# Fitting an antibody to RNA 2',3'-cyclic phosphodiesterase

How can a binder cover nonpolar side chains that lie among charged ones? This mostly helical site on RNA 2',3'-cyclic phosphodiesterase mixes leucines, valine and methionine with glutamates and lysines. Burying nonpolar surface is generally favorable, but taking water away from a charge is costly unless a polar partner replaces it.

Target sequence: MSENRHYFIGIHIPEQLASQIKKDIDQRSGLSFQKWTAPHDYHVTLIFLGAISEERLKKIIELLEVLSKEAAAFSLELNEVGQFGTKERPRVFFAKPDESEPLMLLREKVKEAVLSAGHPVEKRPFHPHMTIARKWNADHSFAEQAPLRKEPYVIEVSSITLYEIRPRETPRYYAIKQFALHK

Starting antibody Fv: VH: QVQLVQSGAEVKKPGSSVKVSCKASGYTSDDTGISWVRQAPGQGLEYLGIILPEIDFANYNEKFKGRVTITADKSTSTAYMELSSLRSEDTAVYYCARRLVVPSEGGGIDFVWGQGTMVTVSS VL: DVVMTQSPLSLPVTLGQPASISCRSSQSLLLKNLPYLLYWFQQRPGQSPRRLIYKASNRASGVPDRFSGSGSGTDFTLKISRVEAEDVGVYYCMQGTLLTTTFGQGTKLEIK

Predicted starting complex, target first:
């Protein structure tokens, strides 16, 4: 049933860039995590929808079509890494984009579309990130990490994507529909 | 040069309804929506709501929910605002405004205004 | 449910002197320190409103540089460095998103 399937809206990471990020991560020693995000599943979440009715999902799709015509494409820089959980054994290791006015504005437009369709949105502050790995998996403590490379990665944000989460499939995050931004 | 042309002035009795039309001359593919705003004599601007004609979606100022209905007819490039259960306080100039969203401003909002329609509610 | 409150509501000004108009919102208009939801409009007598300022501080195209906007959070200000005769009219702050729009009450600027 559609209510048991989870959805989110996010920014897709182009394959070439995702592969380069994965390569740079693989050059690091001492990173031991139970679950690693595959490069084709890299993304920056804008809004998590969770379970949602087909009616609300259809309305969100319609509103996002309007939203995309009103938002300009922009560049987003991934610069630093961080973690959620304890410092010693993080549950999530991620790359963090630099502060971005266009990103914050885009997220607010998506939030308005979701709320207008009658669907709830998480009230906690928006903390954009790209998950790299989950569940630290070593006896030694996690060491605080330097940025993945000297130059930040540049994501050309030209679309947003509605994803369905398919936990036992590859890719885990299935693109339902993409909405092109204004160039 | 898109222009918005509104229907003529109306005189209404309390308890009745009024329906104001707003026709866009010339079509534009970057059309985002038609907003409705009123201005009572000597008073400020008051937002009523918006219609997004492409998806037939309307959103209203909560103050007017239940009394205002905003619709559009894409085939005639015409939007409509209907206000029911009129009171003397509803006496105002009613404007339609084509909502412009400027992507280079990160979604900045601007308007192209109709000429206004005077609605007078008197017994 | 954002309420926009302007002061003063009436502003008589001597020609050539500065003017300042305040706008307060009932909720913060900042998103990560970005005041992007706040606009200023001018309505001259007998005319439709004209946008002056977007994102709290950016002048719209064709707006004279004597107009400036500032502020953050809930408190915003429009300034006119030297009032000219053509500046007579009513000034509105506005909060706006894709689907919602809220105007302040307006400030009537007049020459003394």
């Amino acid at each position: 049933m559609s209510e048991n399937r989870h959805y989110f809206i996010g920014i897709h990471i182009p394959e070439q860039l995702a592969s380069q990020i994965k390569k740079d991560i693989d050059q690091r020693s001492g990173l031991s995590f139970q679950k690693w995000t595959a490069p084709h599943d890299y993304h920056v979440t804008l809004i998590f929808l969770g379970a949602i009715s087909e009616e609300r999902l259809k309305k969100i799709i319609e509103l996002l079509e309007v939203l995309s015509k009103e938002a300009a494409a922009f560049s987003l820089e991934l610069n630093e890494v961080g973690q959620f959980g304890t410092k010693e054994r993080p549950r999530v290791f991620f790359a963090k984009p630099d502060e971005s006015e266009p990103l914050m504005l885009l997220r607010e437009k998506v939030k308005e579309a979701v709320l207008s369709a009658g669907h709830p949105v998480e009230k906690r502050p928006f903390h954009p990130h790209m998950t790299i790995a989950r569940k630290w998996n070593a006896d030694h403590s996690f060491a605080e990490q330097a940025p993945l490379r000297k130059e930040p990665y540049v994501i050309e944000v030209s679309s947003i994507t509605l994803y369905e989460i398919r936990p036992r499939e590859t890719p885990r995050y299935y693109a339902i529909k993409q909405f092109a931004l204004h160039k | 040069q898109v222009q918005l042309v509104q229907s003529g002035a109306e005189v209404k009795k309390p308890g009745s309804s009024v329906k104001v039309s707003c026709k866009a001359s010339g079509y534009t593919s970057d059309d985002t929506g038609i907003s409705w705003v009123r201005q009572a004599p000597g008073q400020g601007l008051e937002y009523l709501g918006i219609i997004l004609p492409e998806i037939d979606f309307a959103n209203y100022n909560e103050k007017f929910k239940g009394r205002v209905t905003i619709t559009a007819d894409k085939s005639t490039s015409t939007a409509y605002m209907e206000l029911s259960s009129l009171r003397s306080e509803d006496t105002a100039v009613y404007y339609c405004a084509r909502r412009l969203v400027v992507p280079s401003e990160g979604g900045g909002i601007d308007f192209v205004w109709g000429q206004g329609t005077m609605v007078t509610v008197s017994s | 449910d954002v309420v926009m409150t302007q002061s003063p509501l009436s502003l008589p000004v001597t020609l050539g002197q500065p003017a300042s108009i305040s706008c307060r919102s009932s909720q913060s208009l900042l998103l990560k320190n970005l005041p992007y939801l706040l606009y200023w409009f001018q309505q001259r007598p007998g005319q439709s409103p004209r946008r002056l300022i977007y994102k709290a501080s950016n002048r719209a195209s064709g707006v004279p540089d004597r107009f400036s906007g500032s502020g953050s959070g809930t408190d915003f200000t429009l300034k006119i460095s030297r009032v000219e005769a053509e500046d007579v009219g009513v000034y509105y702050c506005m909060q706006g998103t894709l689907l919602t729009t809220t105007f302040g009450q307006g400030t009537k600027l007049e020459i003394k």

HC and LC mark the binder's heavy and light chains, each numbered sequentially rather than by an antibody scheme. All structures and binding effects described here are computed, not measured in a laboratory.

## Round 1: HC Ile55 and Gly106

What happens with lysine in place of HC Ile55 and aspartate in place of HC Gly106?

Prediction: The modelled interface deteriorates, and no reliable pose emerges. In CDR-H2, Ile55 lies against target Glu62, Leu63 and Val66, so lysine may bring a charge onto a partly nonpolar patch. Gly106 in CDR-H3 has no steady contact, but its replacement could also contribute.

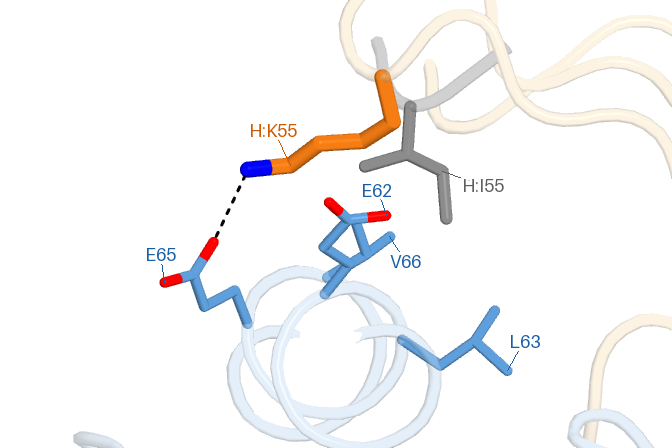
Lysine (orange) in place of HC Ile55 (gray), with target Glu62, Leu63, Glu65 and Val66 (blue). Here and below, any dashes link polar atoms that lie close in one sampled model; the discussion ignores those that don't recur across predictions.

## Round 2: HC Ile55 and LC Tyr36

How does the design fare with tryptophan in place of both HC Ile55 and LC Tyr36?

Prediction: It is a far poorer predicted binder. Ile55 covers the patch around target Leu63, and Tyr36 in CDR-L1 rests on target Leu105. The larger rings may not fit, though the new pose is too uncertain to blame either.

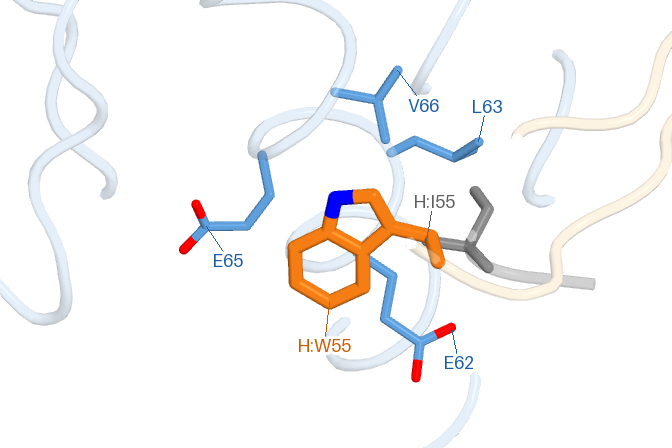
Tryptophan in place of HC Ile55, with target Glu62, Leu63 and Val66.

## Round 3: LC Leu98 and Leu99

What follows from serine in place of LC Leu98 and tyrosine in place of LC Leu99?

Prediction: The calculation strongly disfavors the pair. These CDR-L3 leucines touch target Glu70 and Glu112 respectively, and the Leu99 backbone hydrogen-bonds to Glu112. The variant cannot be placed confidently, leaving the cause open.

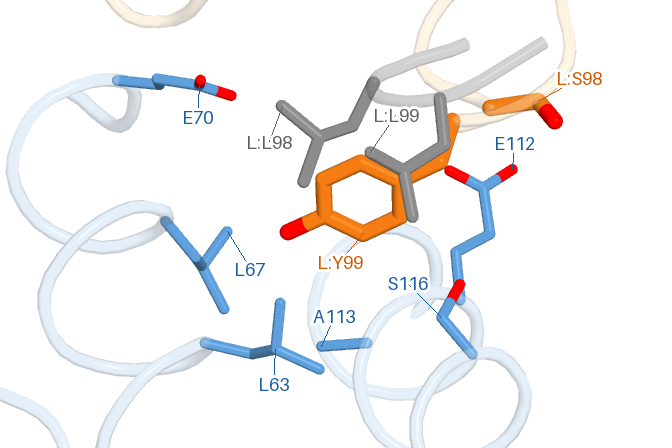
Serine and tyrosine in place of LC Leu98 and Leu99, with target Leu63, Glu70 and Glu112.

## Round 4: LC Leu99

What does phenylalanine in place of LC Leu99 do?

Prediction: The modelled interface improves, making this the best design so far. The backbone hydrogen bond to target Glu112 drops out, but the ring keeps touching that residue and reaches target Leu63, plausibly burying more nonpolar surface. LC Thr100 gains a hydrogen bond to Glu112, and HC Thr32 meets target Val66 and Lys69.

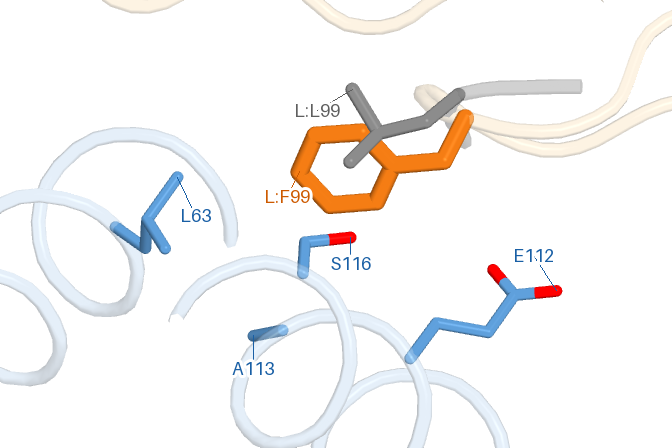
Phenylalanine in place of LC Leu99, with target Leu63, Glu112, Ala113 and Ser116.

## Round 5: LC Leu98

How does the complex respond to tyrosine in place of LC Leu98?

Prediction: The change is predicted to destabilize it greatly. Leucine only grazes target Val66 and Glu70, yet tyrosine leaves no dependable pose. There may be too little room for a long, rigid ring.

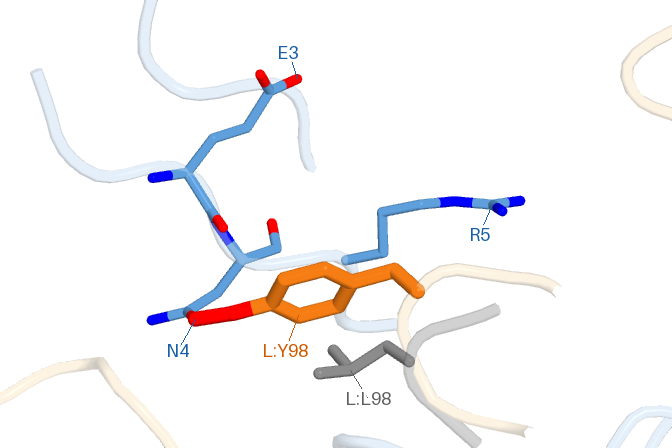
Tyrosine in place of LC Leu98, with the old binder overlaid on the new pose near target Glu3, Asn4 and Arg5.

## Round 6: LC Lys32 and Asn33

What about arginine in place of LC Lys32 and glycine in place of LC Asn33?

Prediction: This CDR-L1 pair is disfavored by the calculation. Position 32 trades target Glu101 for Met104, while position 33 loses its faint contact with Glu101. HC Thr32 also leaves target Val66 and Lys69. Glycine may loosen the loop, but the two effects cannot be separated.

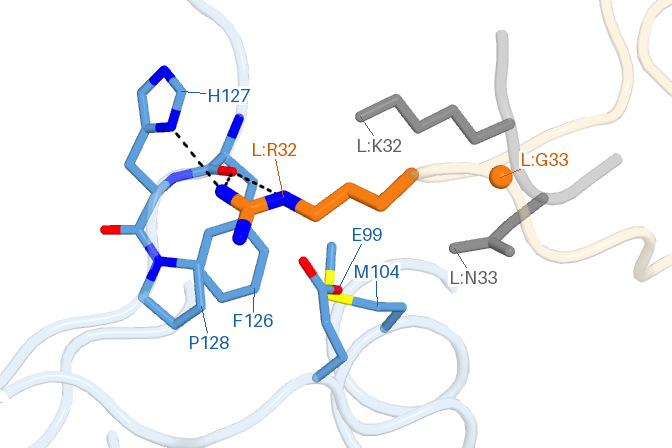
Arginine and glycine in place of LC Lys32 and Asn33, with the old binder overlaid on the new pose near target Glu99 and Met104.

## Round 7: HC Ile55 and LC Phe99

What comes of leucine in place of HC Ile55 and histidine in place of LC Phe99?

Prediction: The modelled interface deteriorates sharply, with no trustworthy pose. Both original residues touch target Leu63. Leucine branches differently from isoleucine, and histidine is more polar than phenylalanine, so either could disturb that shared packing.

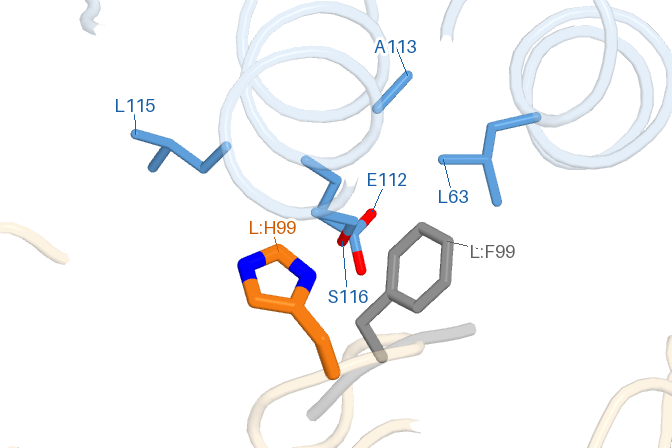
Histidine in place of LC Phe99, with target Leu63, Glu112, Ala113 and Ser116.

## Round 8: HC Gly108 and LC Pro35

What happens with threonine in place of HC Gly108 and lysine in place of LC Pro35?

Prediction: The calculation favors the pair, and both changes are carried forward. Neither position, in CDR-H3 and CDR-L1 respectively, steadily touches the target before or after. LC Leu98 gains packing against target Leu67 and Glu112, plus a backbone hydrogen bond to the latter, while HC Thr32 and Ile55 lose some packing. Altered loop shape is a possible cause, but the contacts do not settle it.

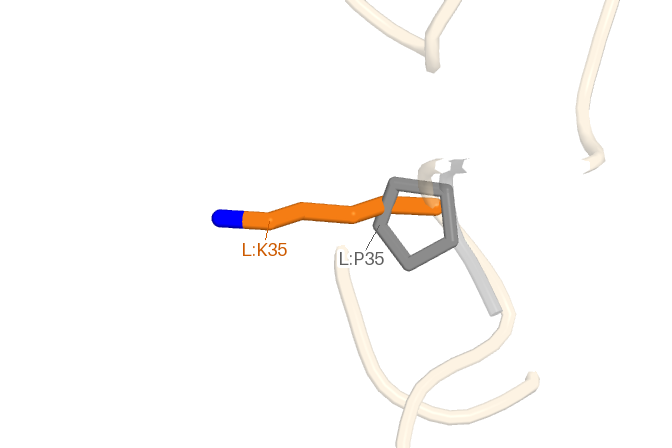
Lysine in place of LC Pro35, with the old binder overlaid on the new pose and no target residue close enough to draw.

## Round 9: LC Phe99

How does the design fare with leucine in place of LC Phe99?

Prediction: It becomes a much poorer predicted binder. In the best design so far, phenylalanine touches target Leu63, Glu112 and Ser116. Leucine keeps only Glu112, and LC Leu98 loses target Ala113. Both versions make the backbone hydrogen bond to Glu112, suggesting that the ring's reach is what matters.

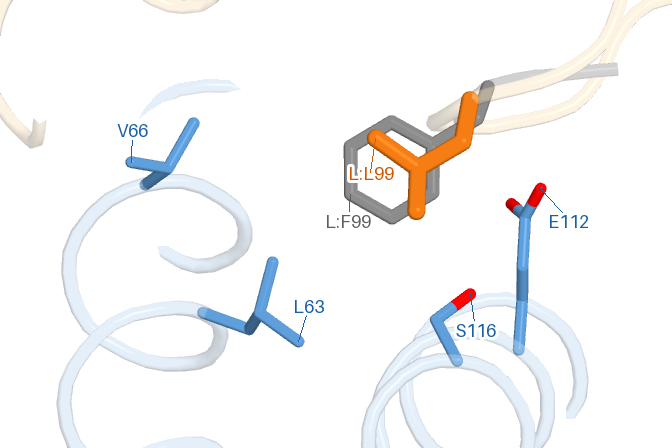
Leucine in place of LC Phe99, with target Leu63, Val66, Glu112 and Ser116.

## Round 10: HC Gly107

What does tyrosine in place of HC Gly107 do?

Prediction: It is heavily disfavored by the calculation. This CDR-H3 glycine just brushes target Glu70, Lys109 and His182, and tyrosine leaves the binder's placement uncertain. The loop may need glycine's small size or backbone freedom.

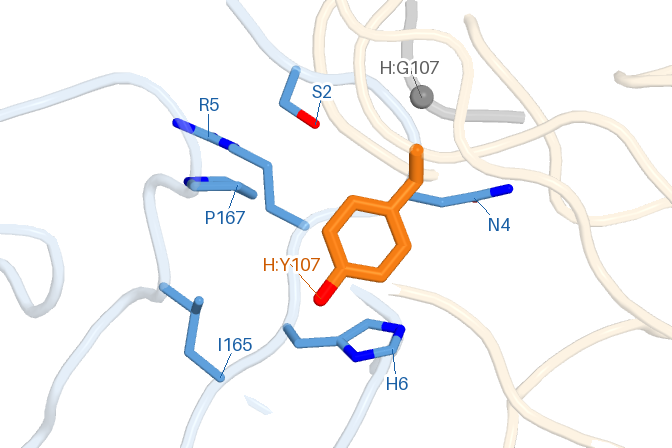
Tyrosine in place of HC Gly107, with the old binder overlaid on the new pose near target Arg5, His6 and Ile165.

## Round 11: HC Arg99

What follows from lysine in place of HC Arg99?

Prediction: The change is predicted to destabilize the complex severely. This CDR-H3 arginine forms a salt bridge with target Glu70, whereas lysine yields no convincing pose. Charge alone seems insufficient, perhaps because lysine lacks arginine's reach and its flat array of hydrogen-bond donors.

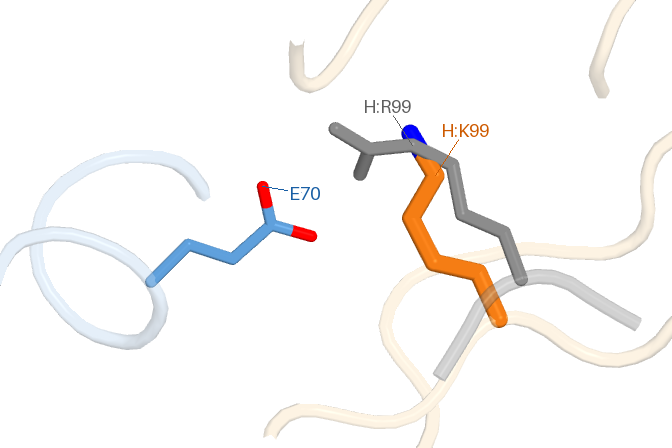
Lysine in place of HC Arg99, with target Glu70.

## Round 12: LC Asn33

How does the complex respond to isoleucine in place of LC Asn33?

Prediction: The modelled interface improves greatly, and the change is kept. Asparagine touches only target Glu101, while isoleucine also reaches Met104, Leu105 and Glu108. Its hydrocarbon side chain probably suits both the nonpolar residues and the glutamates' carbon stems. Elsewhere, LC Lys32 gains target Met104, and HC Ile55 and Phe57 gain target Leu63 and Lys59 respectively, although LC Leu31 and Leu98 lose contacts.

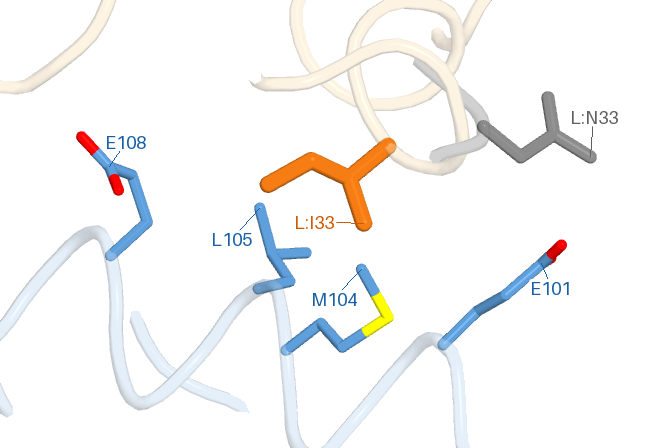
Isoleucine in place of LC Asn33, with target Glu101, Met104, Leu105 and Glu108.

## Round 13: HC Gly107

What does tyrosine in place of HC Gly107 do in this new setting?

Prediction: The result is again a far poorer predicted binder. Glycine now makes a backbone hydrogen bond to target His182, but tyrosine finds no lasting contact. The pose shifts, costing LC contacts with target Met104, Leu105 and Glu112, so the disturbance appears to spread across the interface.

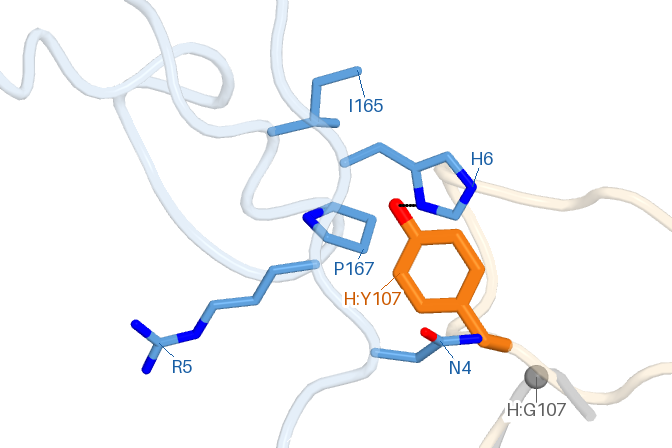
Tyrosine in place of HC Gly107, with the old binder overlaid on the new pose near target Asn4, Arg5 and His6.

## Round 14: LC Ile33

What comes of threonine in place of LC Ile33?

Prediction: The calculation disfavors it. Threonine retains target Met104 and Leu105 but loses Glu101 and Glu108, and LC Lys32 slips off Met104. Though branched like isoleucine, it is smaller and more polar, and probably covers the patch less fully.

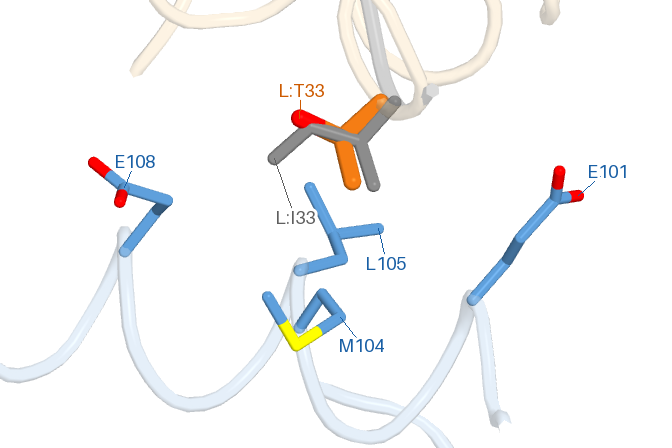
Threonine in place of LC Ile33, with target Glu101, Met104, Leu105 and Glu108.

## Round 15: LC Lys32

What about asparagine in place of LC Lys32?

Prediction: The modelled interface deteriorates. Lysine lies against target Glu99 and Met104 and forms a salt bridge with Glu99, while asparagine merely skims target Glu101. The lost length and charge seem to outweigh new backbone hydrogen bonds from LC Leu98 and Phe99 to target Glu112.

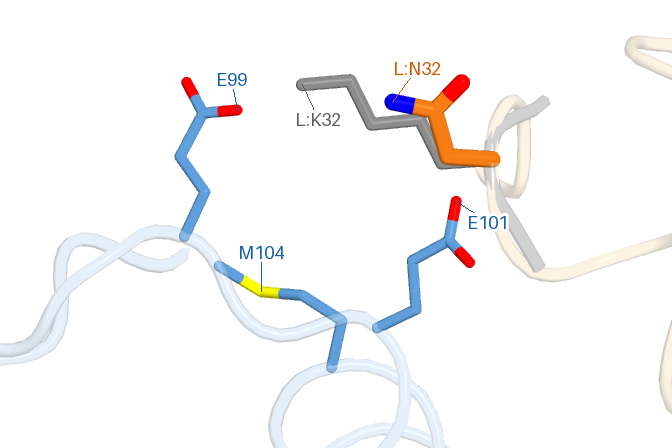
Asparagine in place of LC Lys32, with target Glu99, Glu101 and Met104.

## Round 16: LC Tyr36

What happens with serine in place of LC Tyr36?

Prediction: It is predicted to destabilize the complex. Serine preserves the hydrogen bond to target Glu101 but loses the ring's packing against Glu101 and Leu105. A salt bridge that LC Lys35 now makes with Glu101 also disappears, as does some packing by LC Lys32 and Ile33. The ring may therefore help position its neighbors.

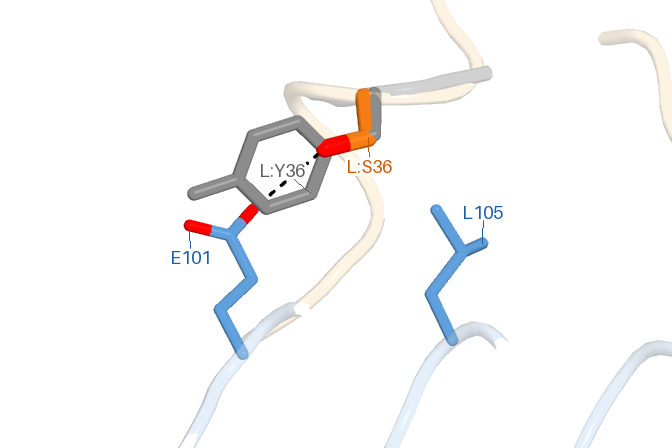
Serine in place of LC Tyr36, with target Glu101 and Leu105.

## Round 17: HC Gly107

How does the design fare with threonine in place of HC Gly107?

Prediction: The calculation strongly disfavors it. Glycine's backbone hydrogen-bonds to target His182, whereas the threonine variant has no reliable placement. Since a modest side chain also fares badly, the loop may depend on a conformation that glycine alone adopts easily.

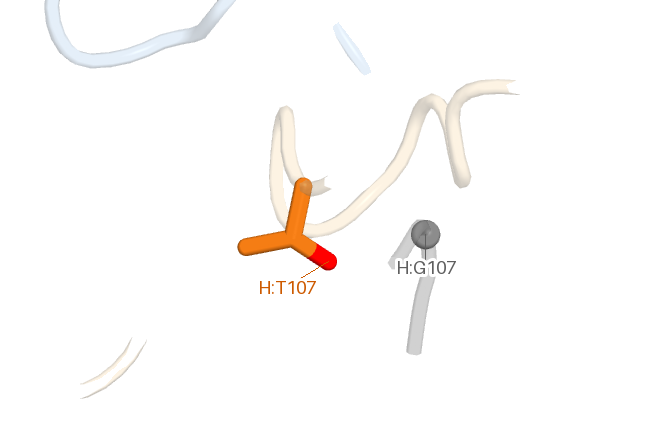
Threonine in place of HC Gly107, with the old binder overlaid on the new pose and no target residue close enough to draw.

## The resulting design

The best design overall comes from round 12 and is a far better predicted binder than the start, with a confidently modelled interface. It carries threonine in place of HC Gly108, isoleucine in place of LC Asn33, lysine in place of LC Pro35 and phenylalanine in place of LC Leu99.

Final sequence: VH: QVQLVQSGAEVKKPGSSVKVSCKASGYTSDDTGISWVRQAPGQGLEYLGIILPEIDFANYNEKFKGRVTITADKSTSTAYMELSSLRSEDTAVYYCARRLVVPSEGGTIDFVWGQGTMVTVSS VL: DVVMTQSPLSLPVTLGQPASISCRSSQSLLLKILKYLLYWFQQRPGQSPRRLIYKASNRASGVPDRFSGSGSGTDFTLKISRVEAEDVGVYYCMQGTLFTTTFGQGTKLEIK

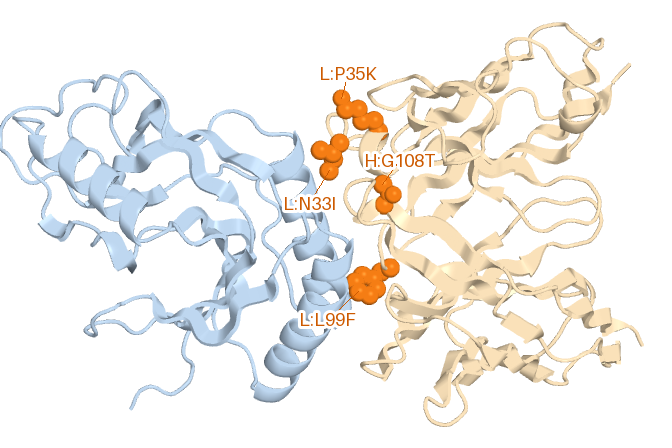
The whole final complex, with the target pale blue, the binder pale orange and the changed side chains as orange spheres.

## What does this target want from a binder?

The predictions favor covering two nonpolar patches. Around target Leu63 and Val66, they favor phenylalanine at LC 99, alongside the retained HC Ile55 and Phe57 and LC Leu98. Around target Met104 and Leu105, they favor isoleucine at LC 33 and tyrosine at LC 36.

They also favor well-placed partners for the target's glutamates: arginine at HC 99 for Glu70 and lysine at LC 32 for Glu99. In the final model, LC Lys35 pairs with Glu101, and LC Thr97 and Thr100 hydrogen-bond to Glu112, though their individual contributions are untested.

The calculations argue against replacing HC Gly107, exchanging HC Arg99 for lysine, putting tyrosine at LC 98, or shrinking the side chains at LC 32, 33, 36 and 99. Replacements of HC Ile55 are also disfavored, but each comes with a second change, so that warning is less certain.